A minibinder against dihydroneopterin aldolase

The target, dihydroneopterin aldolase from Verrucomicrobiales: MKADEIEIRRLEVETHIGVPDEERAVAQRLWVSVWMRPGQGFRGLQDKVENTVDYYGVSLGIVALAVARPRNLIETLATDVAEFLLSTYPLESVDVKVEKKILPNADFVAVKISRCGGRYSAR

The starting binder, 81 residues long: ESEERRELREKIRKRRQKFMRAAIEIRRQLVKNGKMTKENQKKFLKGLAKFFDGFREQLEKIDEEEEEEEEEEEEEFFLKR

This is the structural model for those sequences.
């Protein structure tokens, strides 16, 4: 049975990213999308925000992660976002997509990852 | 995965969620009181990111001992530097 899902599409973030040093030295805009599946879905919420995933907090955390440090790869940013979500909210699984504008001959390059809550164990 | 490790993950997750709720409230009060300047927003976001990194590392290494001290300083931490 499919889990209920919260979606944030194309959250704009500012970050220093790229493999070349000169590219990474200048802040760039990227777009982050997330799909979050709470372990208990939307049943039993009783119209209370403490019983669901607070997507305002999610957005704030993603923006903070993006500005906090430089990265070489958009794959790394996507992975950091997924780990933040799974380690902070009661989610069964997440998808994360990061879009970067590369050149005028394409709209963007994107990476998309999927992660499950059971895989968070680091050891 | 052992049951002990799963319980630790849940404990860490609940603490991070509690921290996020506190951070949201602090930000809301700063905006309401006209204190969310462009500089303070930058400081707030930087502090939030640092806290997640330190919080995760500390909890995995030394169970629960240090969390209470950090909660006492949350507002000061977010407003300084």
């Amino acid at each position: 049975m499919k889990a209920d899902e919260i979606e944030i599409r194309r959250l704009e973030v500012e970050t220093h990213i790229g493999v070349p040093d000169e590219e990474r030295a200048v802040a760039q805009r990227l777009w982050v999308s997330v799909w979050m599946r709470p372990g208990q879905g939307f049943r039993g919420l009783q119209d209370k925000v403490e019983n669901t995933v607070d997507y305002y907090g999610v957005s704030l955390g993603i923006v903070a992660l993006a500005v906090a440090r430089p990265r070489n790869l958009i794959e790394t940013l996507a992975t950091d976002v997924a780990e933040f979500l799974l380690s902070t909210y009661p989610l069964e699984s997440v998808d994360v997509k990061v879009e970067k504008k590369i050149l005028p001959n394409a709209d963007f390059v994107a990476v998309k990852i999927s992660r499950c809550g059971g895989r968070y164990s680091a050891r | 995965e052992s049951e002990e490790r799963r319980e630790l993950r849940e404990k860490i997750r609940k603490r991070r969620q509690k921290f996020m709720r506190a951070a949201i409230e602090i930000r809301r009060q700063l905006v309401k009181n006209g204190k969310m300047t462009k500089e303070n927003q930058k400081k707030f976001l930087k502090g939030l990111a640092k806290f997640f990194d330190g919080f995760r590392e500390q909890l995995e290494k030394i169970d629960e001992e240090e969390e209470e001290e950090e909660e006492e300083e949350e507002e000061e931490f977010f407003l300084k530097r």

The site on the target combines two helical stretches, Tyr56 to Ala68 and Glu83 to Thr88, with neighbouring loops. The binder meets it with a first helix bearing Arg16, Met20, Ile24 and Arg27 and a second bearing Leu45, Leu48, Ala49 and Phe52. All structures and binding outcomes here are computed, not measured. Each candidate mutates the running best, initially the starting binder, and is compared with it.

With Arg13→Asn, Arg16→Lys and Leu48→Ser, predicted binding worsens sharply. The original arginines on the first helix lie against target Ser87 and Thr88, with Arg16 hydrogen bonding to both, while Leu48 on the second covers target Leu60 and Ala64. The variant cannot be placed reliably, and the loss cannot be assigned to any one mutation.

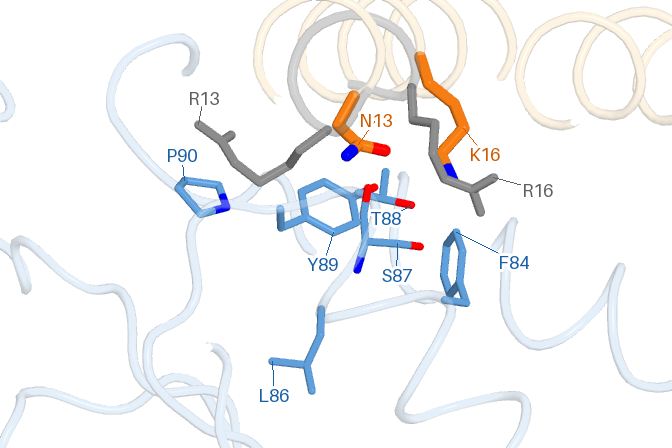
Arg13→Asn and Arg16→Lys, overlaid on the earlier pose near target Ser87 to Pro90, with old side chains gray, new ones orange and target residues blue. Only one of the repeated predictions is pictured each time, with dashes for its possible hydrogen bonds; the text counts only contacts that most of the models share.

The Arg27→Thr variant is predicted to be much the weaker binder. From the first helix, Arg27 hydrogen bonds to target Tyr56 and rests against Leu60. Threonine yields no dependable complex, probably because it is too short to reach them.

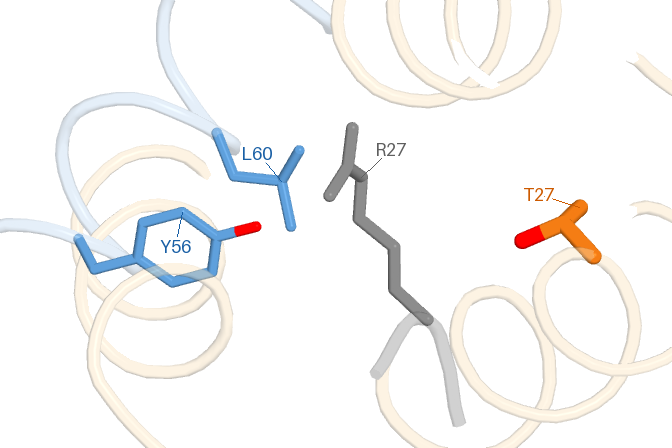
Arg27→Thr, overlaid on the earlier pose beside target Tyr56 and Leu60.

In this binder, Met20→Ile with Ala49→Gly leaves predicted binding about level. Isoleucine keeps methionine's contact with target Gly57 and adds Phe84, but glycine only grazes Ala64 and Ala68, which alanine covered. Gains and losses may cancel, and the starting binder stays.

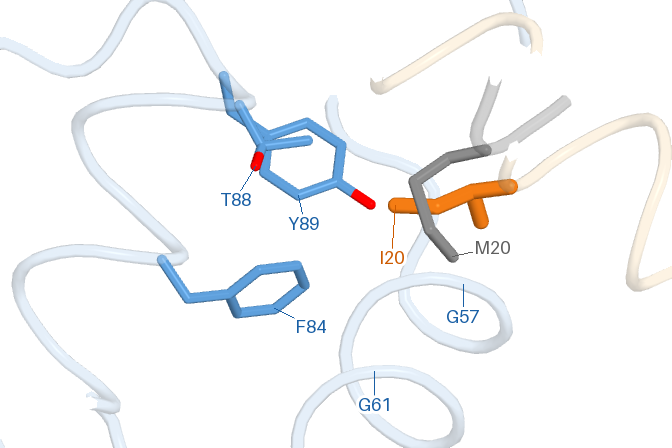
Met20→Ile near target Gly57, Gly61 and Phe84.

The candidate with Glu1→Gly, Ile24→Asn and Ala49→Asn shows greatly reduced binding in the model. Glu1 has no steady contact, whereas Ile24 lies on target Tyr56 and Gly57, and Ala49 on Ala64 and Ala68. No trustworthy pose emerges, plausibly because polar amides replace nonpolar contacts on both helices.

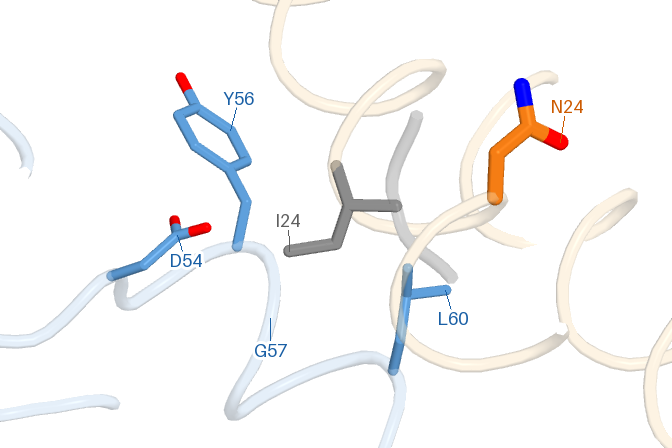
Ile24→Asn near target Tyr56, Gly57 and Leu60.

Swapped into the running best, Glu60→Gln makes little difference to predicted binding. The glutamate, on the second helix, has no lasting target contact, and glutamine merely brushes target Ala122. The mutation is not kept.

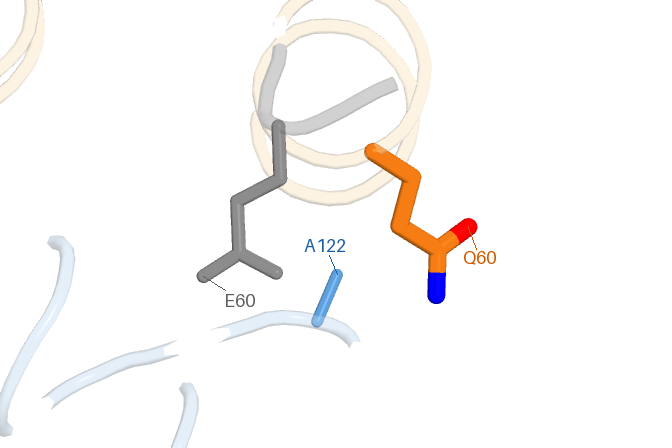
Glu60→Gln beside target Ala122, with the old binder overlaid on the new pose.

When Glu1→Met, Arg9→Lys and Gln17→Met enter the binder, predicted affinity falls steeply. Of the original residues, only Gln17 on the first helix reaches the target, lightly, around Thr88 to Pro90. The variant's placement is uncertain, and such faint contacts do not explain the loss.

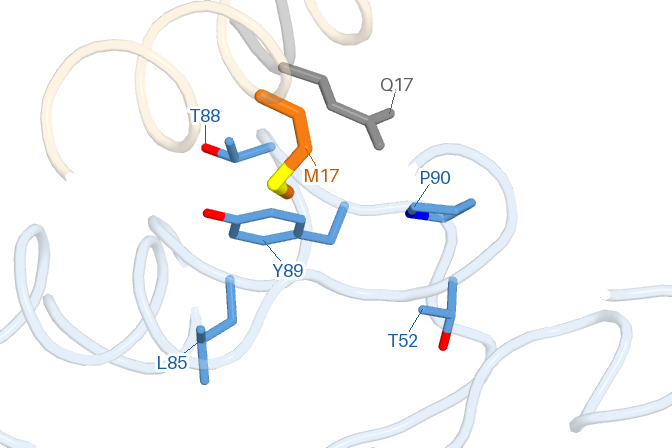
Gln17→Met, overlaid on the earlier pose near target Thr52 and Thr88 to Pro90.

With Arg13→Ile, Met20→Phe and Glu60→His, predicted binding improves, and this candidate becomes the running best. Where methionine met only target Gly57, phenylalanine spans Gly57, Gly61, Phe84 and Thr88. Glycines leave room on a helix surface, which a flat ring may fill well. Ile13 gives up most of arginine's contacts, and His60 makes no steady ones.

The pose also shifts: binder Gln17 gains a hydrogen bond to the backbone of target Thr88, and binder Arg28 a salt bridge to target Asp54. The ring is a likely contributor, but the three mutations share the credit.

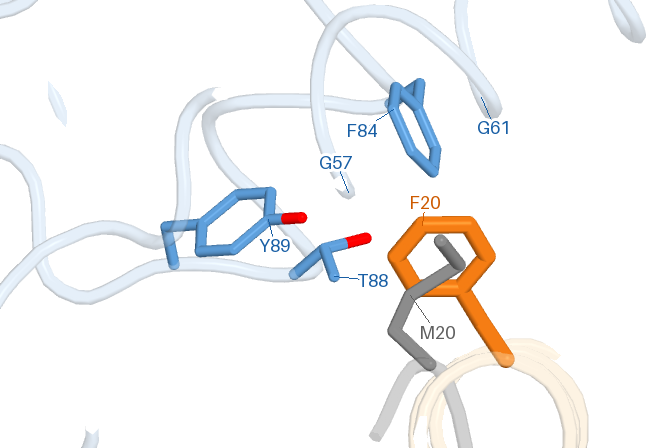
Met20→Phe among target Gly57, Gly61, Phe84 and Thr88.

The variant with Phe20→Ile and Ala49→Tyr is expected to bind far more weakly, and it has no reliable pose. It removes the ring from target Gly57 and Phe84 and puts bulk where alanine meets target Ala68. Isoleucine was tolerated at position 20 earlier, so crowding by tyrosine is a reasonable suspect, though the background has changed.

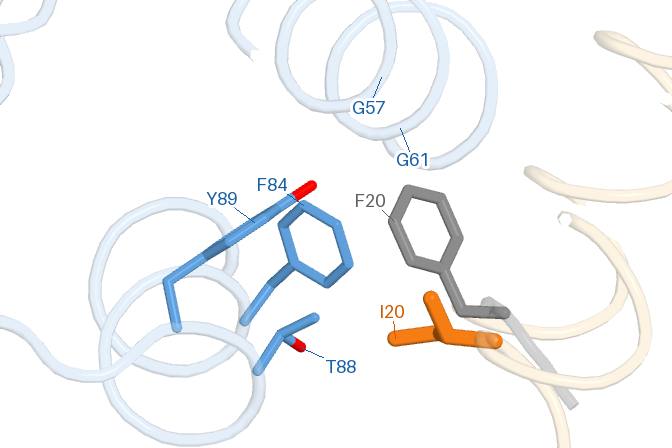
Phe20→Ile, overlaid on the earlier pose near target Gly57, Gly61 and Phe84.

In this binder, Gln17→Leu strongly reduces predicted binding, leaving the complex poorly defined. Leucine is similar in size to glutamine, but its side chain cannot make the hydrogen bond to the backbone of target Thr88. This helix end probably needs a polar partner.

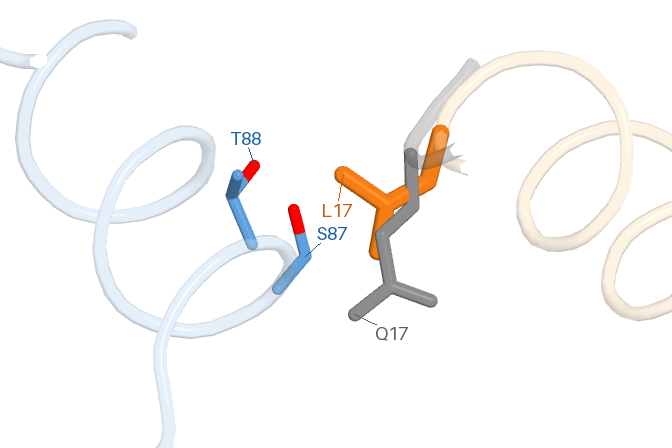
Gln17→Leu, overlaid on the earlier pose beside target Ser87 and Thr88.

The Arg27→His candidate shows improved binding in the model and is carried forward. Histidine retains arginine's hydrogen bond to target Tyr56 and its contact with Leu60. No contact is added, so the gain may come from a less flexible side chain that still has the reach threonine lacks.

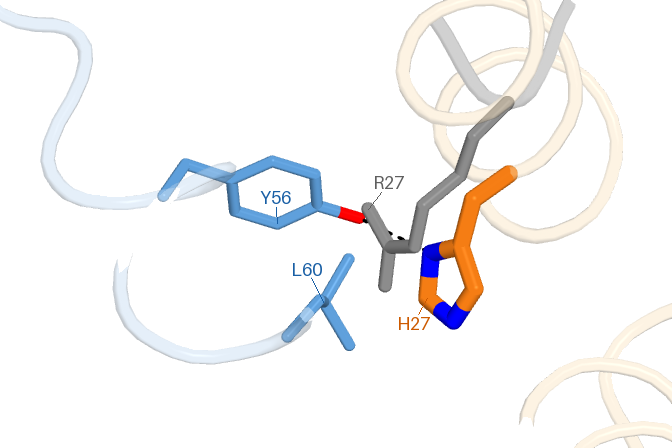
Arg27→His beside target Tyr56 and Leu60.

Swapped into the running best, Phe20→Met and Leu45→Met impair predicted binding. Met45 adds target Leu60 to leucine's contacts with Val63 and Ala64, but Met20 keeps only Gly57 from the ring's broad footprint. Binder Arg16 also loses its salt bridge to target Glu83. The result fits a preference for Phe20 without isolating it.

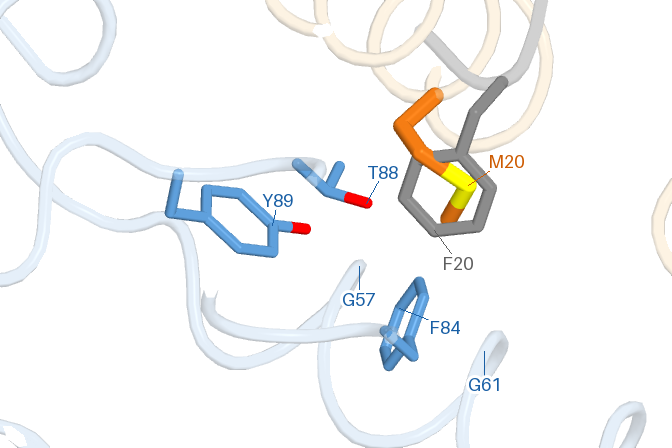
Phe20→Met among target Gly57, Gly61, Phe84 and Thr88.

When Glu10→Arg enters the binder, predicted affinity drops sharply and the pose becomes uncertain. Glu10, early in the first helix, has no steady target contact, so the interface offers no explanation. Reversing its charge might disturb the arginine-rich helix itself.

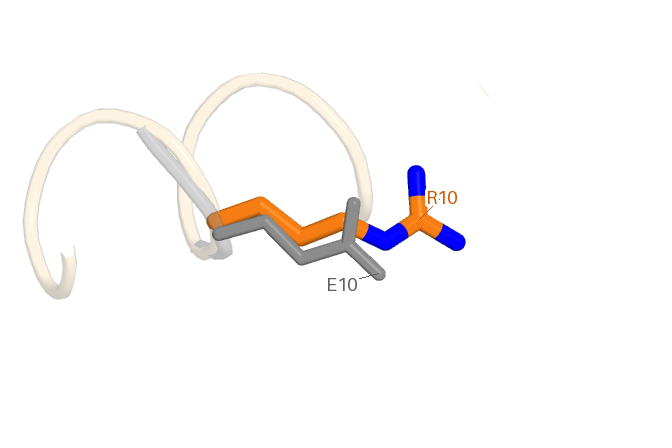
Glu10→Arg, overlaid on the earlier pose, with no target residue close enough to draw.

With Ala49→Asp, predicted binding worsens greatly, and no convincing complex forms. Alanine sits directly against target Ala68, where a larger, charged group would probably be cramped and stripped of water. The same lack of room would fit the earlier candidates carrying asparagine or tyrosine here.

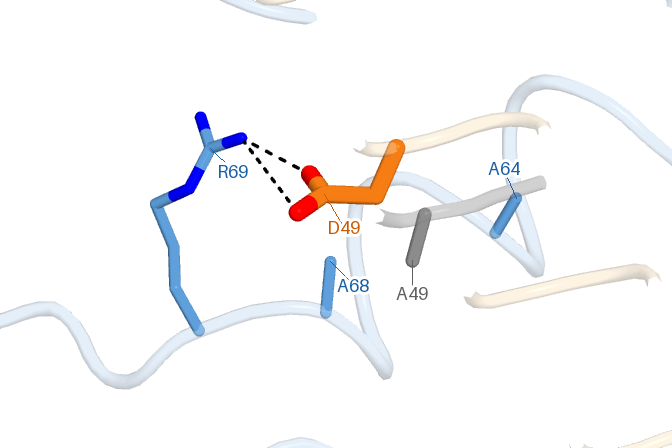
Ala49→Asp near target Ala64, Ala68 and Arg69.

The variant with Lys14→Asp, Phe52→Leu and Asp53→Pro is computed to be a far weaker binder, with no settled pose. Binder Lys14 skims target Arg123, and Asp53 skims Ala68 and Arg69, while Phe52 lies against Gly61, Leu65 and Phe84. Proline may distort the second helix, although the mutations are not separated here.

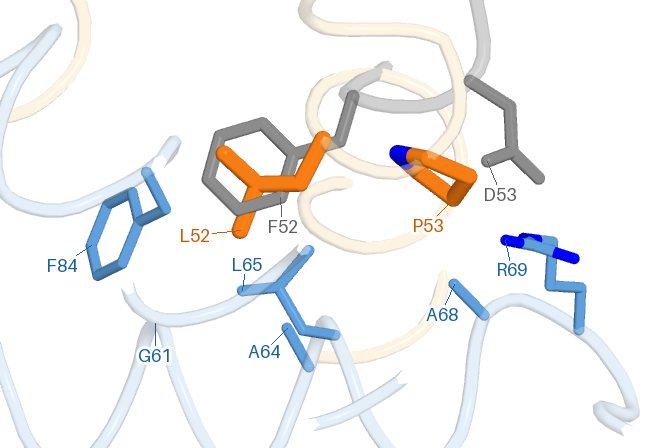
Phe52→Leu and Asp53→Pro near target Gly61, Leu65, Ala68, Arg69 and Phe84.

In this binder, Leu45→Ile boosts predicted binding and joins the running best. Isoleucine keeps leucine's contact with target Val63 but leaves Ala64, which binder Ala49 now touches. Branching closer to the backbone may let the second helix seat better, though the contacts say little about why.

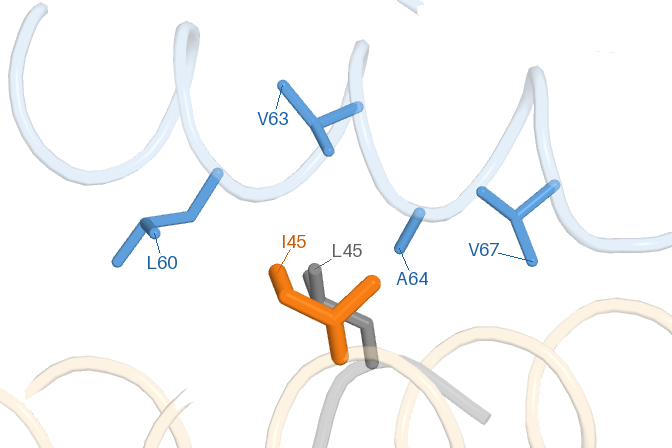
Leu45→Ile near target Leu60, Val63, Ala64 and Val67.

The candidate with Gln17→Arg and Asp53→Glu shows stronger predicted binding, and both mutations are kept. Arg17 trades glutamine's hydrogen bond to the backbone of target Thr88 for one to the backbone of Ser87, and lies along Thr88 and Ala122. Glu53 rests against target Ala68 and Arg69, which aspartate hardly reached, and its charge suits the arginine. Either longer side chain could supply the gain.

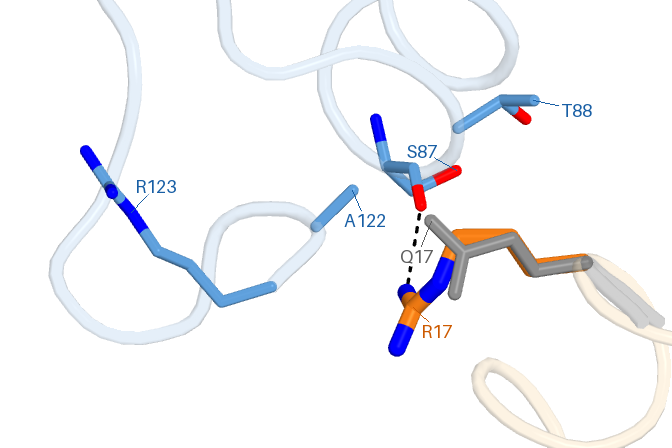
Gln17→Arg near target Ser87, Thr88, Ala122 and Arg123.

Swapped into the running best, Phe20→Leu, Ile45→Val and Ala49→Lys severely impair predicted binding. They remove the ring beside target Phe84, shorten the side chain on Val63, and put a long, charged one where alanine meets Val67 and Ala68. Any of these could explain why no credible pose is found.

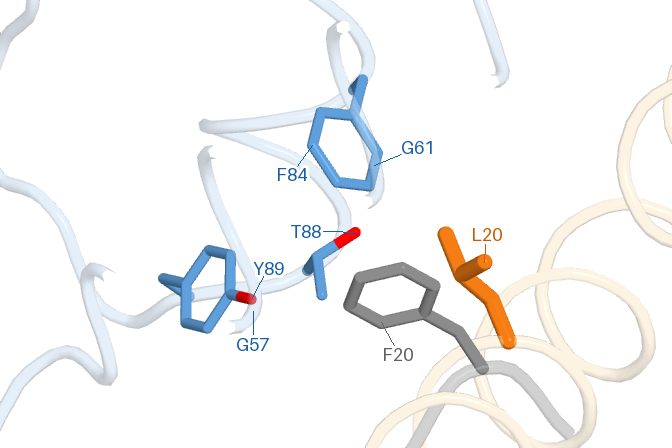
Phe20→Leu near target Gly57, Gly61, Phe84 and Thr88.

When Ile24→Val and Phe52→Leu enter the binder, predicted affinity roughly holds. Val24 keeps target Tyr56 and Gly57 but loses Leu60, which binder Leu48 picks up. Leu52 keeps target Leu65 and Phe84 while losing Gly61 and Ala64. The pair is not adopted, but it suggests that leucine was not the main cause of the earlier loss alongside Pro53.

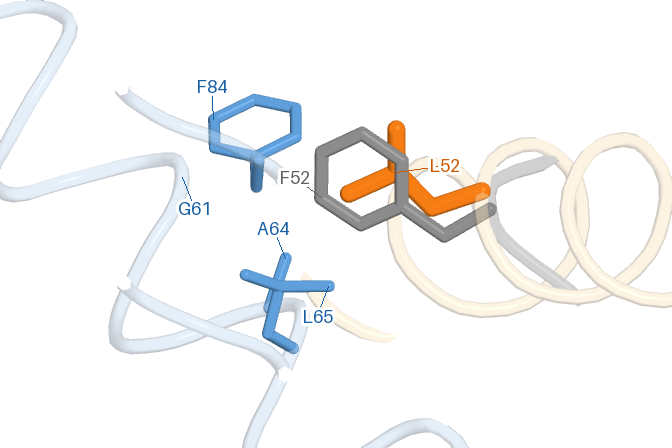
Phe52→Leu among target Gly61, Ala64, Leu65 and Phe84.

With Glu39→Lys, predicted binding is essentially unchanged. Neither residue makes steady target contact from this position on the second helix, and the running best stands.

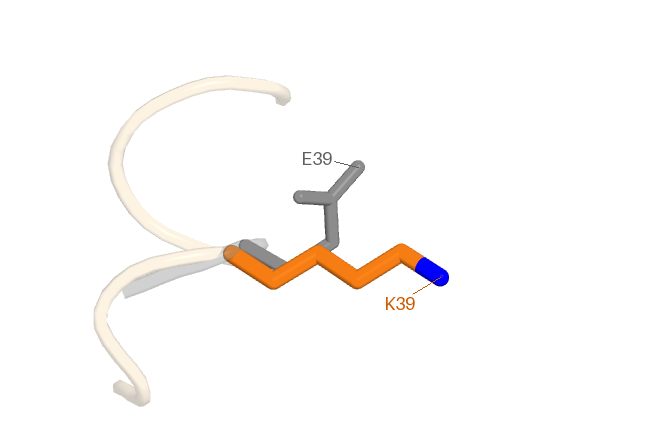
Glu39→Lys, with no target residue close enough to draw.

The best design overall carries Arg13→Ile, Gln17→Arg, Met20→Phe, Arg27→His, Leu45→Ile, Asp53→Glu and Glu60→His. It has a confidently modelled interface and is predicted to bind far better than the starting binder.

Its sequence: ESEERRELREKIIKRRRKFFRAAIEIHRQLVKNGKMTKENQKKFIKGLAKFFEGFREQLHKIDEEEEEEEEEEEEEFFLKR

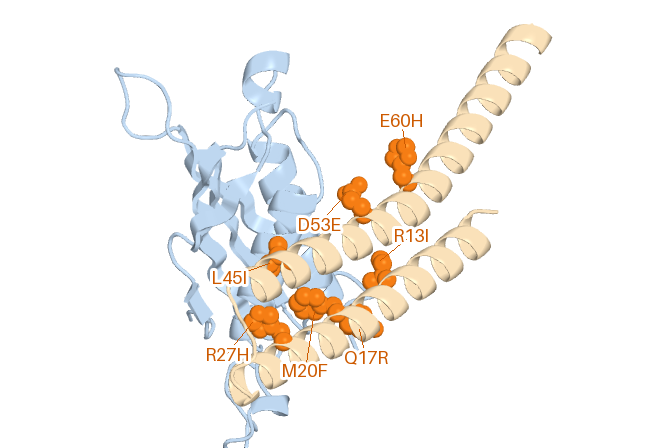
The final complex, with the target pale blue, the binder pale orange and side chains that differ from the start as orange spheres.

Against this target, the predictions favor a nonpolar centre with polar edges. The centre is best served by phenylalanine at binder position 20, across target Gly57, Gly61 and Phe84, flanked by hydrophobic residues at 24, 48 and 52. Somewhat smaller ones are tolerated at 24 and 52. Position 45 favors isoleucine over leucine against target Val63, and position 49 needs to stay as small as alanine against Ala68.

At the edges, the predictions favor a hydrogen-bond donor at binder position 17 for the target backbone at Ser87 or Thr88, and histidine at 27 for target Tyr56. In the best model, binder Arg16 and Arg28 form salt bridges with target Glu83 and Asp54, and binder Glu53 lies against target Arg69, though none is tested alone. The predictions count against leucine at binder position 17, threonine at 27, charge or bulk at 49, probably proline within the second helix, and arginine at 10, despite that position's lack of steady contact.